Substitutions in a minibinder against glycine cleavage system H protein

The target is a bacterial glycine cleavage system H protein.

Target sequence: MSNKPEDLRYTKEHEWLKLDGESAYIGITEYAAEQLGDVVHVELPQPNDEFNKDEAFGVVESVKSVSDMYMPVSAKVIQSNESLLENAGIINEEPYNEGWIVKILITEPTELEDLMTHDQYKEFINDEL

Starting binder sequence: SEEREALLLRAYELIKRKRAEGAGDPELQERLEAAHEVLRDIHRREGSDEEIEALIRYIESLQ

Folding the sequences together gives this model.
Amino acid sequence: MSNKPEDLRYTKEHEWLKLDGESAYIGITEYAAEQLGDVVHVELPQPNDEFNKDEAFGVVESVKSVSDMYMPVSAKVIQSNESLLENAGIINEEPYNEGWIVKILITEPTELEDLMTHDQYKEFINDEL
Amino acid sequence: SEEREALLLRAYELIKRKRAEGAGDPELQERLEAAHEVLRDIHRREGSDEEIEALIRYIESLQ
């Protein structure tokens, strides 16, 4: 199933979340990947690591900068995308599909209400300009 | 700058290559992890190109 941006939820730190039942996939947006430039390395969490909402769970390193990634909702990590360890540039090429970063079990579902819709996110990044 | 970005890319690729070549050497992996932490620090604080170049030479020397 392809990820359509309009079906995702978004953070102000440019993470996206795709719901999959009680689980979700997390990644960074195309906008964030463009701002970073060529991604060369990622630091990924381990399965069963737990994070509160807004806690740093990983690092994205590019030729231009190093940025933390923040957990959109309180969660327990199910799986990290180990393909990124071989080719971090997938984040630039397929940010919404093969460039997913972690799969999580959502531990506080009410926090989903805090996330932006696609339209809200588009307005957010346009206002930052 | 393009020159700085090329230096950073060289450093990241060198670490990756050394990790692969030394996969069975835990002491080397520990040193490479320490070197990566130094690279990340230089990168985050926008340290000088000379610092990146010195780090590259250090990583090249690791066995």

Every structure and outcome here reflects a computational prediction of the interface, and none is a laboratory result.

Variant 1. With leucine in place of Glu5 and tyrosine in place of Arg40, the predicted effect is strongly detrimental. In the starting binder, Glu5 rests against the target's Val63, while Arg40 forms salt bridges with the target's Glu43 and Glu61 and lies against its Val66. The variant has no reliable modelled placement. Tyrosine cannot replace that positive charge, a plausible cause, but the two substitutions are not separated.

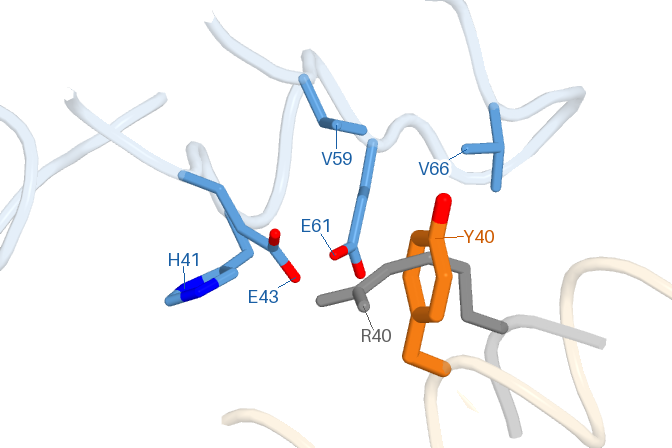
Tyrosine (orange) in place of Arg40 (gray), with target residues His41, Glu43, Val59, Glu61 and Val66 in blue. The close-ups each come from a single predicted structure, whose polar contacts are dashed; the description keeps to bonds found in a majority of the models.

Variant 2. With methionine in place of Leu8 and threonine in place of Ser61, the binder is predicted to bind more strongly than the starting design. Methionine, like leucine, only grazes the target's Val63, and binder position 61, on helix 3, has no lasting target contact either way. The binder's Glu5 gains contact with the target's Lys64, which may reflect slightly different seating. Both substitutions enter the baseline.

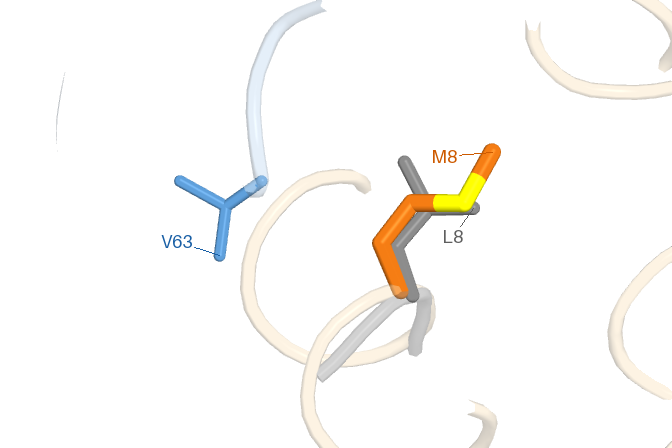
Methionine in place of Leu8, with the target's Val63.

Variant 3. Isoleucine in place of Tyr12 gives a far worse prediction than the baseline. The tyrosine, on helix 1, lies against the target's Val40, His41 and Glu61 and hydrogen-bonds to that glutamate. With isoleucine, no convincing complex emerges. Hydrophobic character alone appears insufficient: the site probably needs the ring's reach and breadth, its hydroxyl, or both.

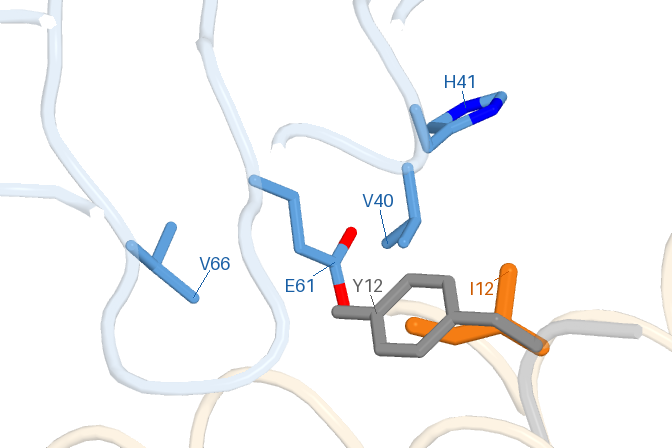
Isoleucine in place of Tyr12, with the target's Val40, His41, Glu61 and Val66.

Variant 4. The complex with asparagine in place of His43 is predicted to be tighter than the baseline. Both side chains, on helix 2, hydrogen-bond to the backbone of the target's Ser62 and Ser65 and touch its Ser65 and Val66. Asparagine gives up contact with the target's Lys64, while the binder's Met8 now settles against the target's Val63. The smaller amide may fit this loop more comfortably while supplying the same bonds. Asn43 joins the baseline.

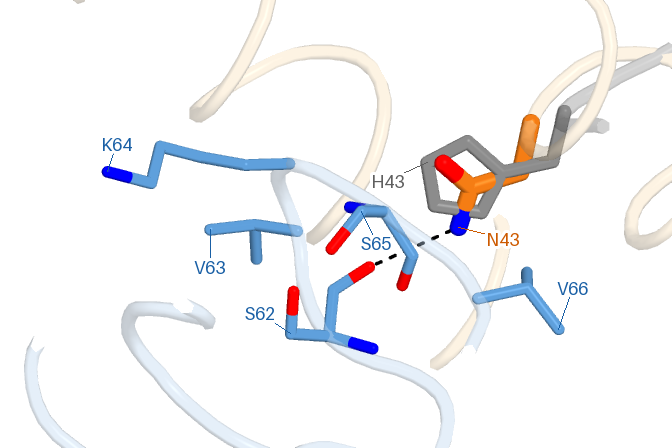
Asparagine in place of His43, with target residues Ser62 through Val66.

Variant 5. Given lysine in place of Ala20, the binder is expected to bind about as strongly as before. Alanine has no persistent target contact, and lysine just brushes the target's Glu86. Elsewhere, the binder's Glu5 and Arg40 lose their packing against the target's Lys64 and Glu43, respectively, at no evident net cost. The baseline keeps Ala20.

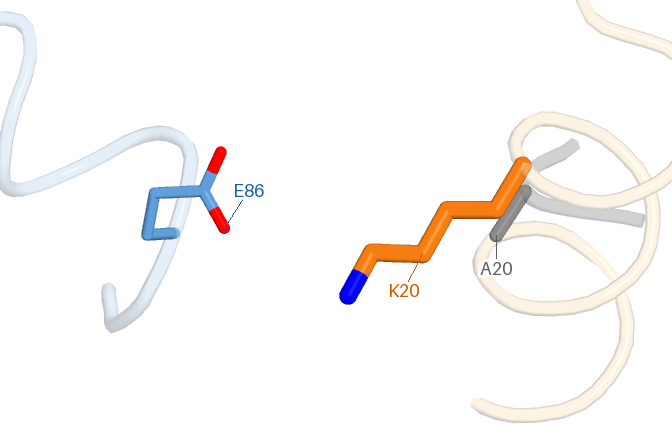
Lysine in place of Ala20, with the target's Glu86.

Variant 6. Alanine in place of Tyr12, together with tryptophan in place of Arg44, is computed to be highly detrimental, leaving no dependable binding arrangement. Alanine lacks the ring and hydroxyl that meet the target's Val40, His41 and Glu61. Tryptophan cannot reproduce the salt bridge to the target's Asp68 that Arg44 makes while lying against its Val66. Given variant 3, losing the tyrosine could suffice, so the cost at position 44 is unknown.

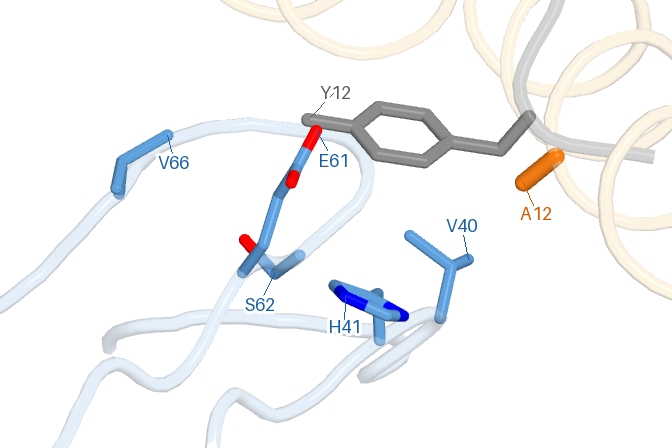
Alanine in place of Tyr12, with the target's Val40, His41, Glu61, Ser62 and Val66.

Variant 7. With lysine in place of Ala20 and alanine in place of Glu30, predicted binding is about as strong as the baseline's. Lys20 now forms a salt bridge with the target's Glu86, while binder position 30 stays clear of the target. The two packing contacts lost in variant 5 disappear again. An ion pair at the edge of an interface competes with water, which may explain the lack of gain. Neither substitution is kept.

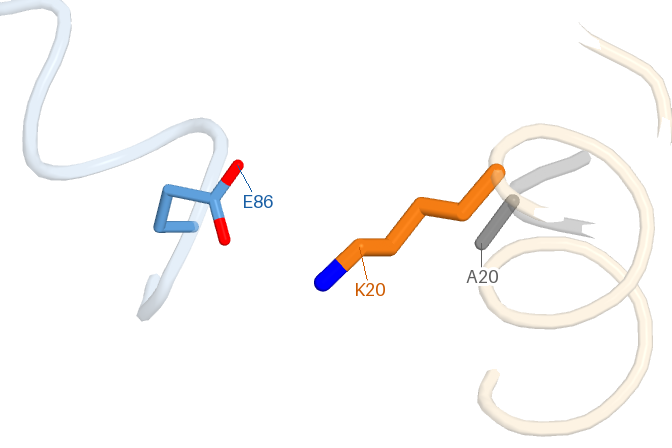
Lysine in place of Ala20, shown with Glu86 of the target.

Variant 8. Alanine in place of Pro26 comes out equivalent to the baseline in the prediction. Neither residue at this helix 2 position makes a lasting target contact, and the proline's rigidity seems unnecessary for presenting the binding face. Pro26 stays.

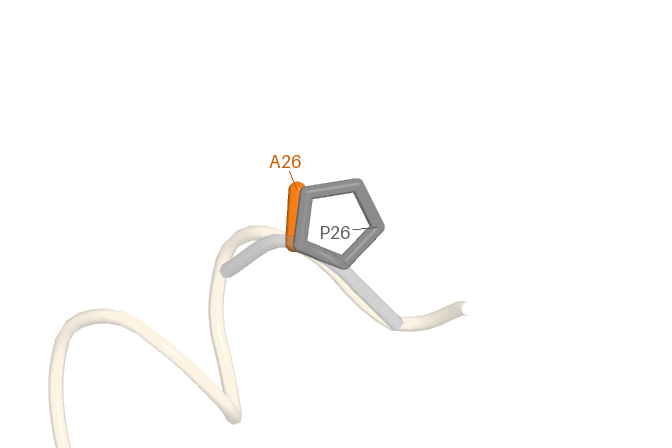
Alanine in place of Pro26, with no target residue near enough to draw.

Variant 9. The complex with arginine in place of Glu5 is predicted to be looser than the baseline. Arginine still touches the target's Val63 and gains a salt bridge with its Asp38, but loses contact with its Lys64. On helix 2, the binder's Arg44 loses its salt bridge to the target's Asp68, and Arg40 no longer packs against the target's Glu43. The new ion pair may come at the price of shifting the binder, and a positive charge may suit the neighbouring lysine poorly. Glu5 stays.

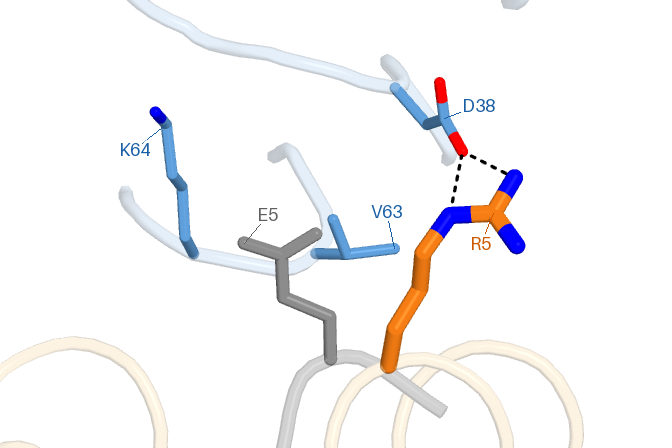
Arginine in place of Glu5, with the target's Asp38, Val63 and Lys64.

Variant 10. Given lysine in place of Ala20 and alanine in place of Pro26, the binder should, by prediction, hold the target about as well as the baseline does. Neither position has a stable target contact before or after. The lysine's pairing with the target's Glu86 in variant 7 therefore looks intermittent. The baseline is unchanged.

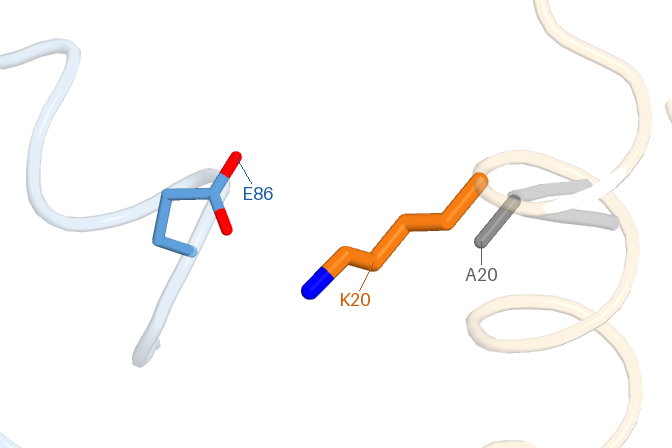
Lysine in place of Ala20, drawn with the target's Glu86.

Variant 11. For glutamine in place of Glu5 and phenylalanine in place of Met8, the computed verdict is strongly detrimental. Gln5 still meets the target's Val63 and Lys64, and Phe8 still meets its Val63, so the contacts do not explain the drop. Loss of negative charge near the lysine, or a rigid ring replacing a flexible chain, could be responsible. Neither is tested alone.

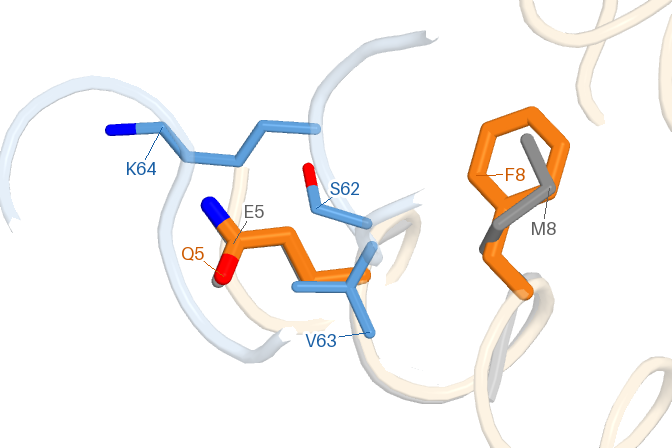
Glutamine in place of Glu5 and phenylalanine in place of Met8, with the target's Ser62, Val63 and Lys64.

Variant 12. With alanine in place of Glu2 and lysine in place of Leu9, predicted binding roughly matches the baseline. Binder position 2 has no regular target contact. Lysine preserves leucine's contact with the target's Val63, presumably through its hydrocarbon stem, and adds a salt bridge to its Asp38. The binder's Lys16 also gains packing against the target's Glu86. These additions bring no net benefit, and neither substitution is retained.

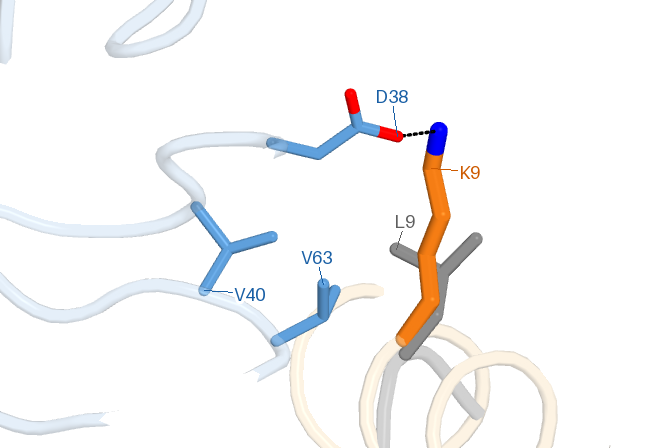
Lysine in place of Leu9, with the target's Asp38, Val40 and Val63.

Variant 13. Aspartate in place of Met8, with arginine in place of Asn43, is predicted to be far worse than the baseline. The short, charged Asp8 loses contact with the target's Val63, as does the binder's Leu9. Arg43 still touches the target's Val66, but hydrogen-bonds to the backbone of its Ser62 and Val63, abandoning Ser65. Both the nonpolar cover and the bonding along this loop are disturbed, and either could account for the loss.

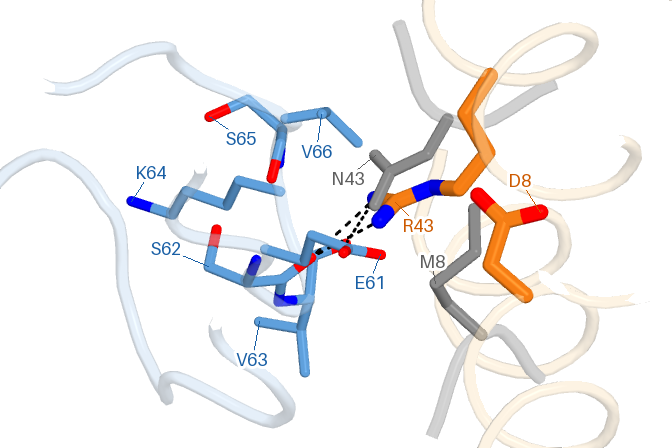
Arginine in place of Asn43 and aspartate in place of Met8, with target residues Glu61 through Val66.

Variant 14. The complex with alanine in place of both Glu2 and Glu30 is likely no different from the baseline in predicted strength. Neither binder position engages the target with either side chain, so these two negative charges appear dispensable. The baseline stands.

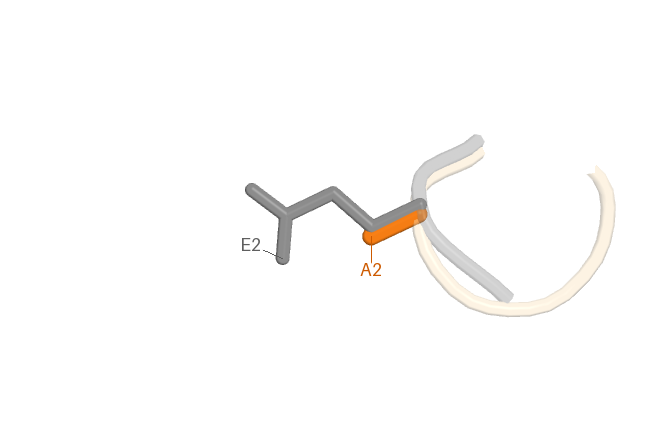
Alanine in place of Glu2, with no target residue within drawing range.

Variant 15. Given alanine in place of Glu37 and serine in place of Thr61, the binder is expected to bind about as strongly as the baseline. Both positions remain without lasting target contacts, though the binder's Arg40 loses its packing against the target's Glu43. Restoring serine at no apparent cost hints that Met8 matters more in variant 2, but the accompanying alanine leaves this uncertain. Neither substitution is adopted.

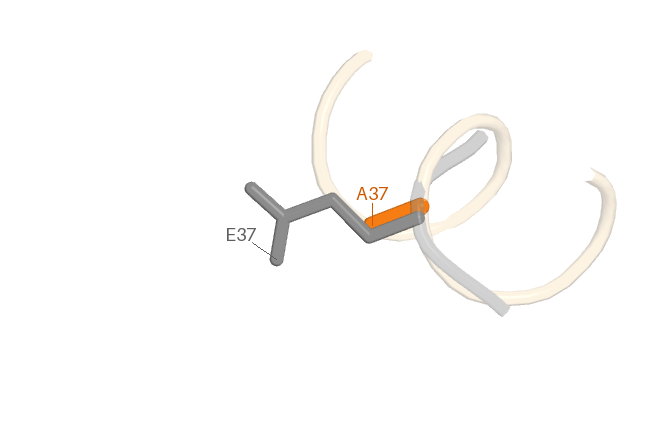
Alanine in place of Glu37, with no target residue close enough to show.

Variant 16. Valine in place of Glu5, with methionine in place of His36, is predicted to be severely detrimental. In the baseline, Glu5 meets the target's Val63 and Lys64, while His36 lies against the target's His41 and hydrogen-bonds to its Glu61. The variant cannot be placed on the target with confidence. Methionine cannot supply that hydrogen bond, and valine is uncharged and a poor helix former, so either may contribute.

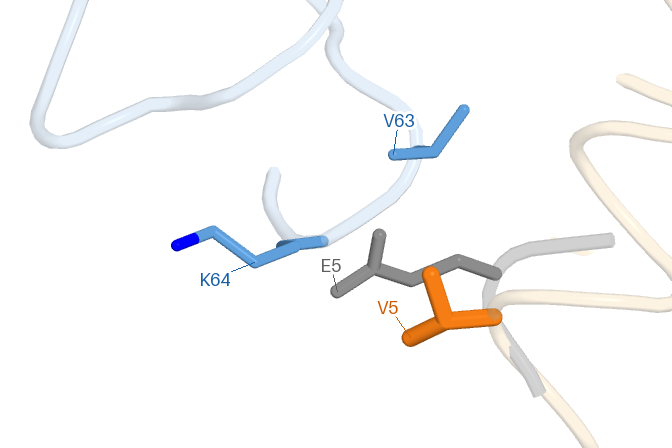
Valine in place of Glu5, with the target's Val63 and Lys64.

The best design is variant 4, carrying Met8, Asn43 and Thr61. It is predicted to bind more strongly than the starting binder, through a confidently modelled interface.

Final binder sequence: SEEREALMLRAYELIKRKRAEGAGDPELQERLEAAHEVLRDINRREGSDEEIEALIRYIETLQ

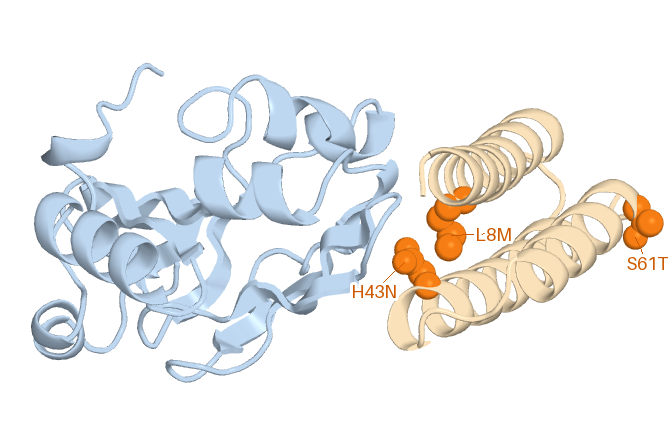
The final complex, with the target in pale blue, the binder in pale orange and the side chains that differ from the start as orange spheres.

The predictions favor a binder that surrounds the target's Glu61 with hydrogen-bond donors and positive charge: Tyr12, His36 and Arg40. Tyr12, which also covers the target's Val40 and His41, has the most direct support. Arg40 and Arg44 answer the target's Glu43 and Asp68 and flank its Val66, although these two and His36 are replaced only in paired substitutions. Lys16 adds a hydrogen bond to the backbone of the target's Glu86 and is untested.

Along the target's loop, the predictions favor a compact amide at binder position 43 for the backbone of Ser62 and Ser65. Around the target's Val63, they favor flexible hydrocarbon, supplied by Met8 and by leucine or lysine at position 9, with glutamate at position 5 beside the target's Lys64.

They argue against aliphatic replacements for Tyr12 and against replacing Glu5, since every variant lacking either fares worse. Aspartate or phenylalanine at position 8 and arginine at position 43 are suspect, though never isolated. Added salt bridges to the target's Asp38 or Glu86 bring no predicted gain, and binder positions 2, 20, 26, 30, 37 and 61 tolerate the changes tried.